Interviewer: An aspartate on one of the target's helices draws much of an antibody loop around itself. The target is a DUF721 domain-containing protein from Candidatus Curtissbacteria, possibly just one domain of it, and the binder is an antibody Fv, numbered sequentially along each chain.

The target sequence is: MFTRIGSILKTTPGGRRNSGSFLALQVRQAAKGILDKILNDYPEDFAKKVKVKTFKGGVLTVVAPQLMSAELHMRSSGLKKDINKVLGNKLVNGIRFKSS

The starting heavy and light chains are: VH: EVQLQESGPGLVQPSQSLSITCTVSGFSLTSYGIHWVRQSPGKGLEWLGVILSKGLKIYNAAFISRLSISKDNSKSQVFFKMNSLQTNDTAIYFCVRSDKKSFRLDYWGQGTLVTVSA VL: DVLMTQTPLSLPVSLGDQASISCRSSQTLLNSDGSSSLEWYLQKPGQSPKLLIYKASNRASGVPDRFSGSGSGTDFTLKISRVEAADLGVYYCFQSFDNSLTFGGGTKLEIK

The predicted pose of the binder on its target:
Amino acid sequence: MFTRIGSILKTTPGGRRNSGSFLALQVRQAAKGILDKILNDYPEDFAKKVKVKTFKGGVLTVVAPQLMSAELHMRSSGLKKDINKVLGNKLVNGIRFKSS
Amino acid sequence: EVQLQESGPGLVQPSQSLSITCTVSGFSLTSYGIHWVRQSPGKGLEWLGVILSKGLKIYNAAFISRLSISKDNSKSQVFFKMNSLQTNDTAIYFCVRSDKKSFRLDYWGQGTLVTVSA
Amino acid sequence: DVLMTQTPLSLPVSLGDQASISCRSSQTLLNSDGSSSLEWYLQKPGQSPKLLIYKASNRASGVPDRFSGSGSGTDFTLKISRVEAADLGVYYCFQSFDNSLTFGGGTKLEIK
């Protein structure tokens, strides 16, 4: 389930301590949701190996099985666009894929 | 009852193309992936590729330049085509089912022997 | 590619014996959830392969409990506690982890 970043970022006293870390988590969750939709034809055991590891410096790092890497690389522009649309801001500038 | 049955030409001459049809029953191609596997004395069992329930195709890198898999969901048929056959492509060719959860190969066709001979 | 090495190539047994077949992968097959993406298949003479064991240790539907799979990561074993005539044939391991999908070379279980 995806939540707009604005609704997630509503201030709570505990959330301010790690606001950068909290934003990175929200971006990673949005990315995971988009990835799950485009991976729906892959077996669940392969799709679940796709992990959104980090979001740092505008770059999203995704780990995936080697068998999937060509398809994911070709889709990277579309993924970036869709993730930013869900977030309501252009927060993701690039996506890096690593083998799992 | 789940069944898969391959229908192929039997004999093919070198440099020609191979076409095999896999006809399935007892399940829908919209719910399951169909793999192709061959068995030969020299190389044993080899995975060739898969067409997944929504049409995504994944090929073994060694075969990707000459292999094409397609299907017709309404006819419950999967089509295998391989170009530029040589004698070392002589094998029994199987179509094999897997579900959306894994590449667990749970039901195999009986196989069709393809002989490539000059 | 992931190389799957099976030993022995041939395993002669007497009916009622325990049989043990080894499969080793050149790379780990261990998933983050602790399972290993390794299957065992039996091909009886004149038949297509049939699934016996999935994720290293789970018996497929209808497979007798005298078949057991064990191992994790790179080293796997299939055991048959009391070999019956119906168990004869060629056993294959198969990896479906995240590289190419590959089979082992096979182990022929036969009566000595």

How do they meet?

Designer: Every structure and binding outcome here is a computational estimate, and none has been measured. That aspartate is target Asp41, hydrogen-bonded by heavy residues 53 to 56 of CDR-H2. Heavy Phe103, in CDR-H3, rests against target Pro43 and Phe46. The light chain faces target Asp45, Lys48 and Lys49, as well as the stretch from Pro65 to Leu67.

Interviewer: Each round edits the parent sequence, meaning the best design so far. What does light N31R do in CDR-L1?

Designer: Predicted affinity is essentially unchanged. The asparagine hydrogen-bonds to target Lys49, whereas the arginine lies against Asp45. Elsewhere, light Asp98 gains a salt bridge to target Lys49 while light Asp33 loses its bridge to Lys48. The exchanges may cancel, and the parent sequence stays.

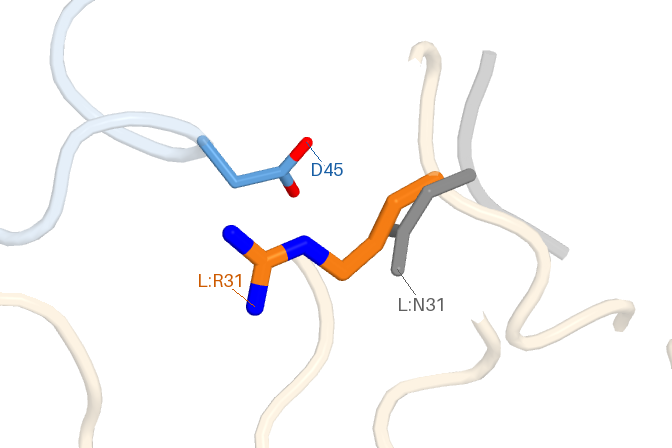
Light N31R beside target Asp45, with the old binder laid onto the new pose, the old side chain gray, the new one orange and the target blue. Only one of the repeated predictions is pictured each time, with dashes for its possible hydrogen bonds; only those that persist from model to model count as bonds in the text.

Interviewer: What about heavy I58L, in CDR-H2?

Designer: It is computed to be favorable. Isoleucine touches target Tyr42 and Leu67, and leucine keeps both while also reaching Met68. Branching one carbon farther from the backbone probably suits this hydrophobic patch, even though heavy Gly55 and Leu56 lose backbone hydrogen bonds to target Asp41. The edit joins the parent sequence.

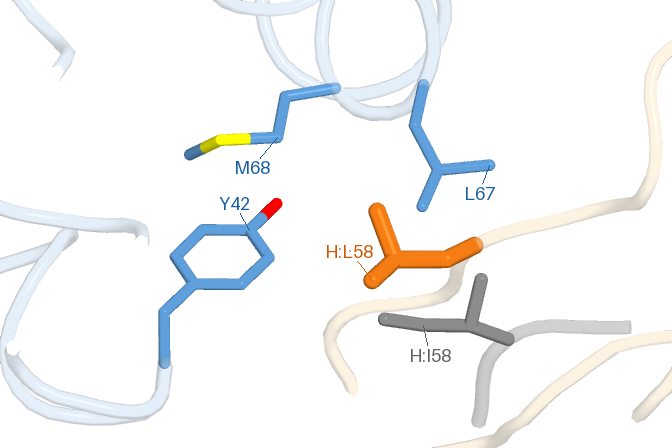
Heavy I58L with target Tyr42, Leu67 and Met68.

Interviewer: And heavy S53Y, in the same loop?

Designer: Predicted affinity falls. Serine hydrogen-bonds to target Asp41 through both its backbone and its hydroxyl. Tyrosine only leans against Asp41 and bonds to the backbone of Asn40 instead. Its ring may be too bulky for this close approach, and serine stays.

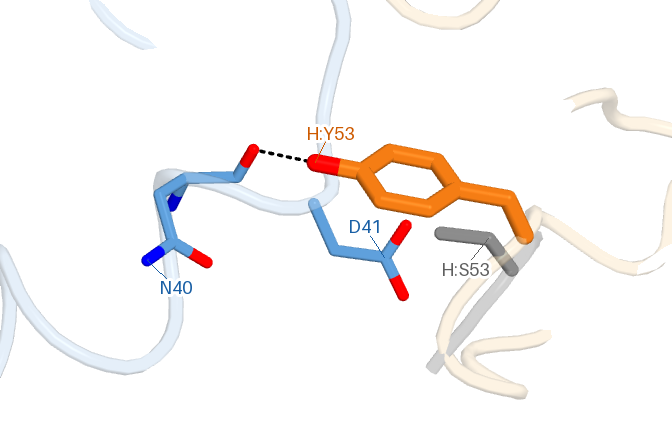
Heavy S53Y with target Asn40 and Asp41.

Interviewer: Back in CDR-L1, how does light N31D fare?

Designer: The calculation strongly disfavors it. In the current parent sequence, the asparagine touches and hydrogen-bonds to target Asp45. Aspartate trades that for a salt bridge to Lys48, and light Asn99 loses its bond to the target Gln66 backbone. Since arginine is tolerated here, extra negative charge near target Asp45 and light Asp33 is a plausible problem. The edit is dropped.

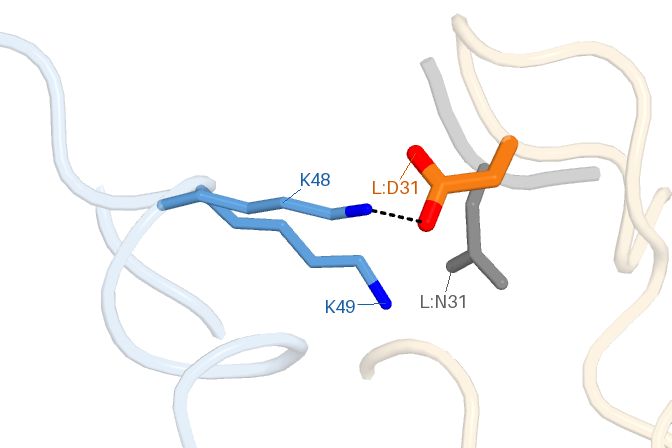
Light N31D with target Lys48 and Lys49, the old binder laid onto the new pose.

Interviewer: What happens with heavy Y59G, in CDR-H2?

Designer: It is expected to reduce affinity. The tyrosine only grazes target Leu67, and glycine makes no lasting contact. Light Asn99 again loses its bond to the target Gln66 backbone. So little direct contact hardly explains the result; perhaps glycine loosens the segment carrying heavy Leu58. Tyrosine remains.

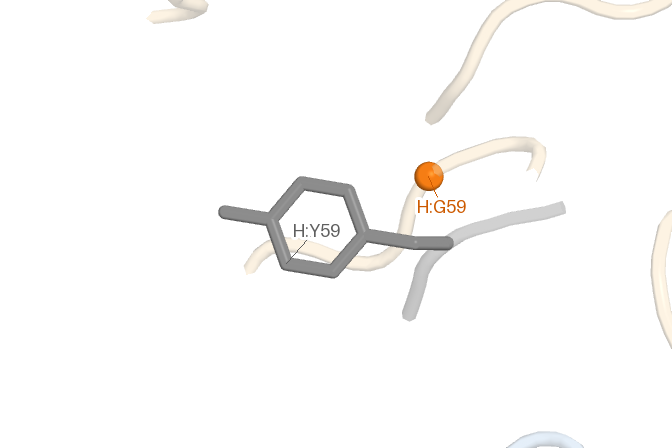
Heavy Y59G, with no target residue near enough to be drawn.

Interviewer: In CDR-L3, what comes of light L101R?

Designer: Predicted affinity falls sharply. Leucine just brushes target Phe46 and Leu67, and with arginine the complex cannot be placed reliably, so there are no new contacts to read. A long, charged side chain is probably hard to accommodate beside those hydrophobic residues. The parent sequence keeps leucine.

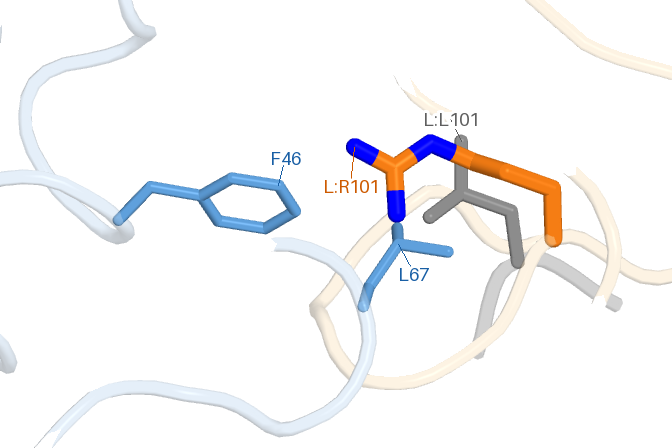
Light L101R with target Phe46 and Leu67.

Interviewer: And light N99D, nearby?

Designer: This edit is expected to enhance affinity. Asparagine hydrogen-bonds to the backbone of target Gln66. Aspartate bonds instead to the backbone of Leu67 and Met68, nestling against both of them and against Phe46 and Pro65. This is the start of a helix, where exposed backbone NH groups typically welcome a carboxylate, so it probably acts as a cap. Light Ser100 also meets target Leu67, and heavy Gly55 and Leu56 regain their bonds to Asp41. The edit is carried forward.

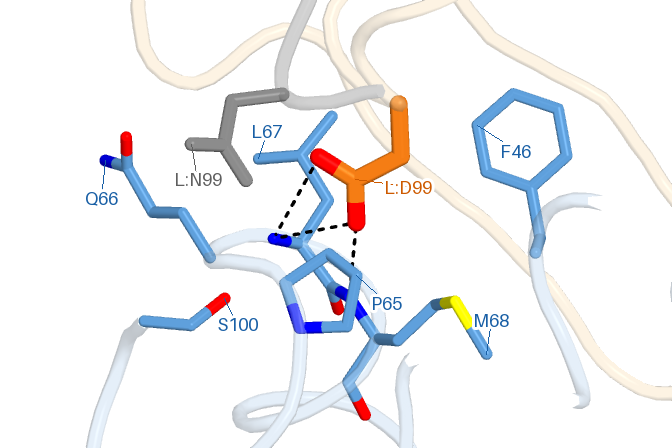
Light N99D with target Phe46, Pro65, Gln66, Leu67, Met68 and Ser100.

Interviewer: What if that position then changes through light D99F?

Designer: That is computed to be very unfavorable. Aspartate's bonds to the target Leu67 and Met68 backbone are something a phenyl ring cannot reproduce, and the variant has no trustworthy modelled arrangement. Despite its hydrophobic neighbors, this spot seems to need a compact hydrogen-bond acceptor. Aspartate stays.

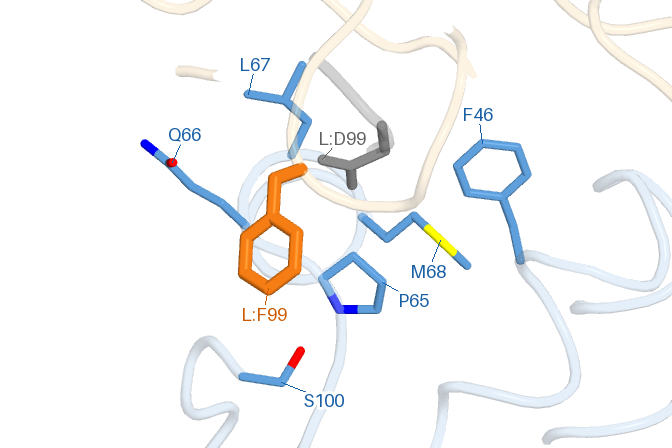
Light D99F laid onto the earlier design's pose, with target Phe46, Pro65, Gln66, Leu67, Met68 and Ser100.

Interviewer: How about light F97N, also in CDR-L3?

Designer: The calculation is indifferent to it. Phenylalanine lies against target Lys49 and hydrogen-bonds to it through its own backbone. Asparagine loses the side-chain contact but retains the bond, which suggests the ring is dispensable. The parent sequence is unchanged.

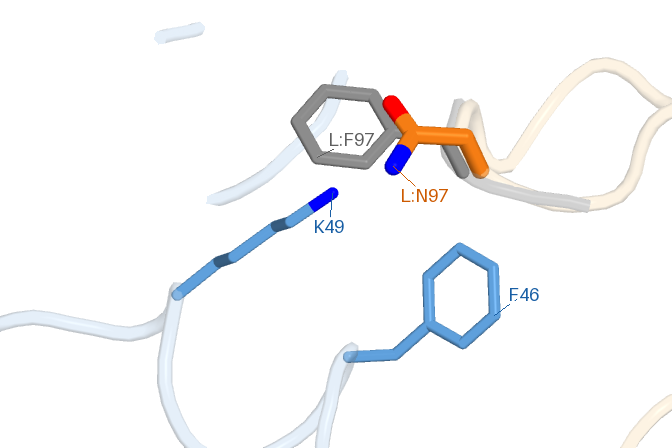
Light F97N with target Phe46 and Lys49.

Interviewer: Returning to CDR-H2, what does heavy S53D do?

Designer: Predicted affinity holds about level. Serine's bonds to target Asp41 vanish, and the new aspartate has no consistent contact. Heavy Leu52 shifts from target Asp41 and Tyr42 to Pro43, while heavy Lys101 and Ser102 pick up contacts with Asp45, perhaps compensating. Losing serine's bonds therefore need not be costly, which fits bulk being the trouble with tyrosine. Serine is retained.

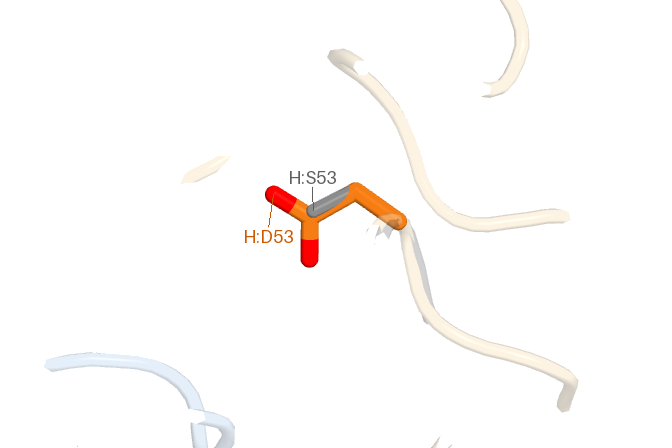
Heavy S53D, with the old binder laid onto the new pose and no target residue close enough to draw.

Interviewer: What about removing a side chain with light F97G?

Designer: It is computed to be roughly neutral. Glycine gives up the ring's contact with target Lys49 yet still makes the backbone hydrogen bond, which needs no side chain. With nothing gained overall, phenylalanine stays.

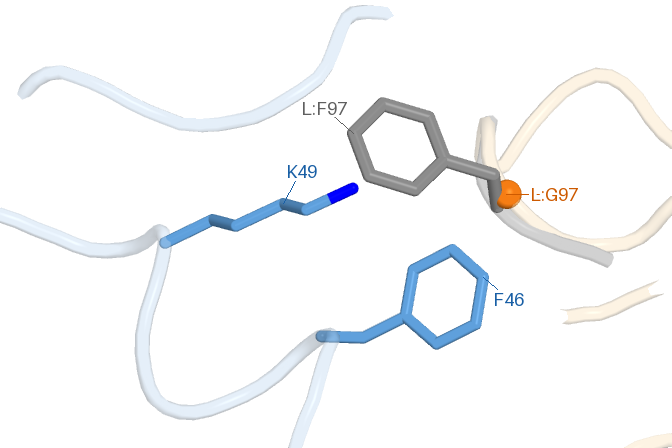
Light F97G with target Phe46 and Lys49.

Interviewer: And light D99E, which keeps the charge but adds a carbon?

Designer: It is disfavored by the calculation. Glutamate still bonds to the backbone of target Leu67 and Met68, and adds Gln66. However, it no longer fits snugly against Met68, and both heavy Trp47 and light Ser100 lose touch with target Leu67. The extra length may hold the helix away from its other partners, so aspartate remains.

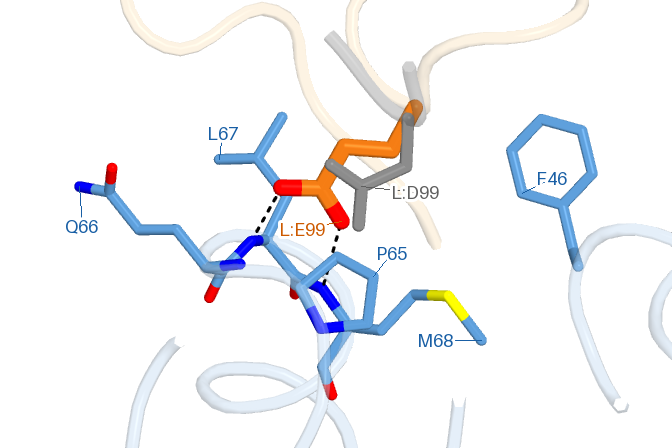
Light D99E with target Phe46, Pro65, Gln66, Leu67 and Met68.

Interviewer: What is the outcome of heavy L52R, in CDR-H2?

Designer: It is expected to reduce affinity greatly. Leucine sits against target Asp41 and Tyr42. Arginine still touches Asp41 and bonds to its backbone, but forms no salt bridge and loses Tyr42. It likely brings an unpaired charge into a place better filled by a nonpolar side chain. Leucine is kept.

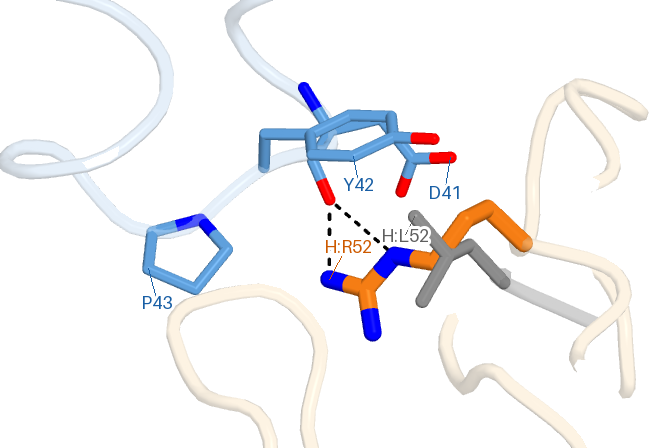
Heavy L52R with target Asp41, Tyr42 and Pro43.

Interviewer: How does light F97D turn out?

Designer: Here predicted affinity falls. The backbone bond to target Lys49 survives and the ring contact goes, with no salt bridge replacing it. Asparagine and glycine show the same pattern without a penalty, so these contacts do not explain the difference. Another negative charge near light Asp98 and Asp99 might contribute. The edit is set aside.

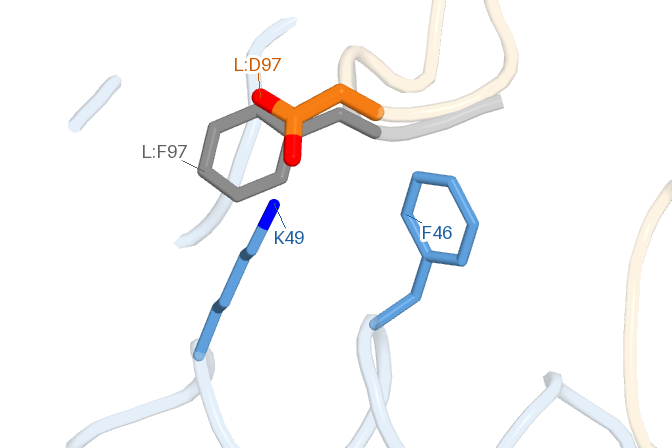
Light F97D with target Phe46 and Lys49.

Interviewer: And light F97L?

Designer: The edit is computed to be unfavorable. Leucine likewise keeps the backbone bond to target Lys49 and loses the side-chain contact. It is uncharged, and even glycine is tolerated, so neither charge nor the missing ring accounts for this. The cause is unclear, and phenylalanine stays.

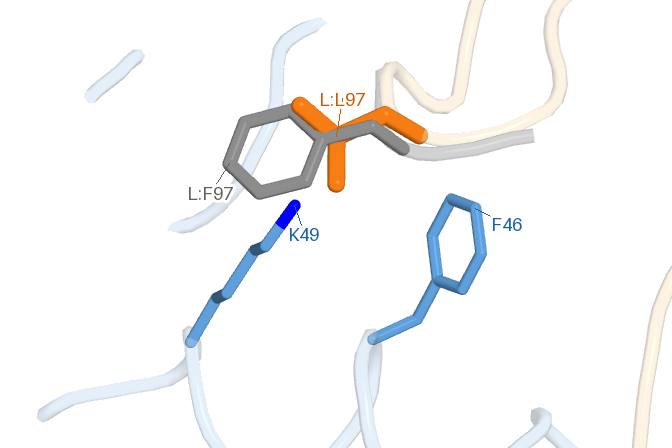
Light F97L with target Phe46 and Lys49.

Interviewer: What does heavy K57H do in CDR-H2?

Designer: Predicted affinity rises. Lysine engages target Glu71 only through its backbone, without a salt bridge. Histidine keeps that bond, rests against Glu71 and hydrogen-bonds to it through its ring, while its backbone also bonds to target Tyr42. Heavy Leu56 loses its own contact with Glu71. The shorter, stiffer side chain probably presents its donor more effectively, and it enters the parent sequence.

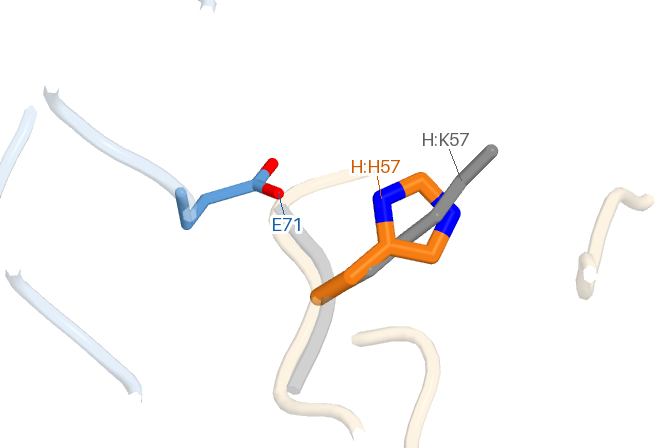
Heavy K57H with target Glu71.

Interviewer: Which design comes out best overall?

Designer: The one combining heavy I58L/K57H with light N99D. Its predicted affinity is far above that of the start, and its interface is modelled with confidence.

Its sequences are: VH: EVQLQESGPGLVQPSQSLSITCTVSGFSLTSYGIHWVRQSPGKGLEWLGVILSKGLHLYNAAFISRLSISKDNSKSQVFFKMNSLQTNDTAIYFCVRSDKKSFRLDYWGQGTLVTVSA VL: DVLMTQTPLSLPVSLGDQASISCRSSQTLLNSDGSSSLEWYLQKPGQSPKLLIYKASNRASGVPDRFSGSGSGTDFTLKISRVEAADLGVYYCFQSFDDSLTFGGGTKLEIK

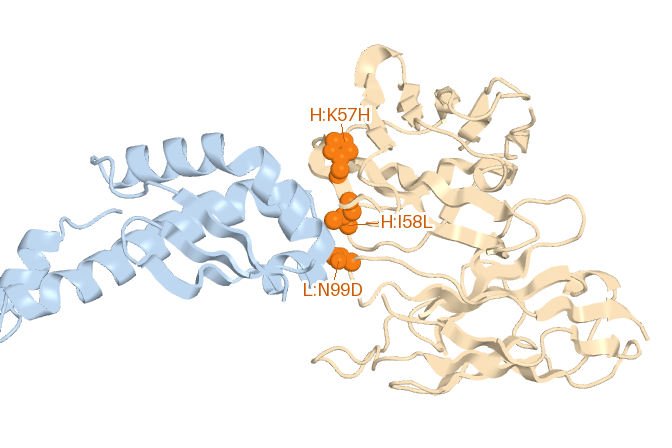
The whole final complex, with the target pale blue, the binder pale orange and the side chains that differ from the start as orange spheres.

Interviewer: So what does this target want from a binder?

Designer: The predictions favor an interface carried mainly by CDR-H2 and CDR-L3. Heavy residues 53 to 56 hold target Asp41, largely through their backbone. Heavy Leu52 and Leu58 supply nonpolar contact with target Tyr42, Leu58 extends to Leu67 and Met68, and heavy His57 offers a compact hydrogen-bonding partner for Glu71. Heavy Trp47 and Phe103 also cover hydrophobic target surface, though neither is varied here.

On the light chain, the predictions favor a short carboxylate at position 99, aimed at the backbone of target Leu67 and Met68; glutamate appears too long and phenylalanine fits far less well. Light position 97 bonds to target Lys49 through its backbone and accepts phenylalanine, asparagine or glycine, but is disfavored as aspartate or leucine.

The calculations also advise against arginine at heavy 52 or light 101, aspartate at light 31, tyrosine at heavy 53 and glycine at heavy 59. Throughout, they suggest that a side chain's length and shape deserve as much attention as its charge.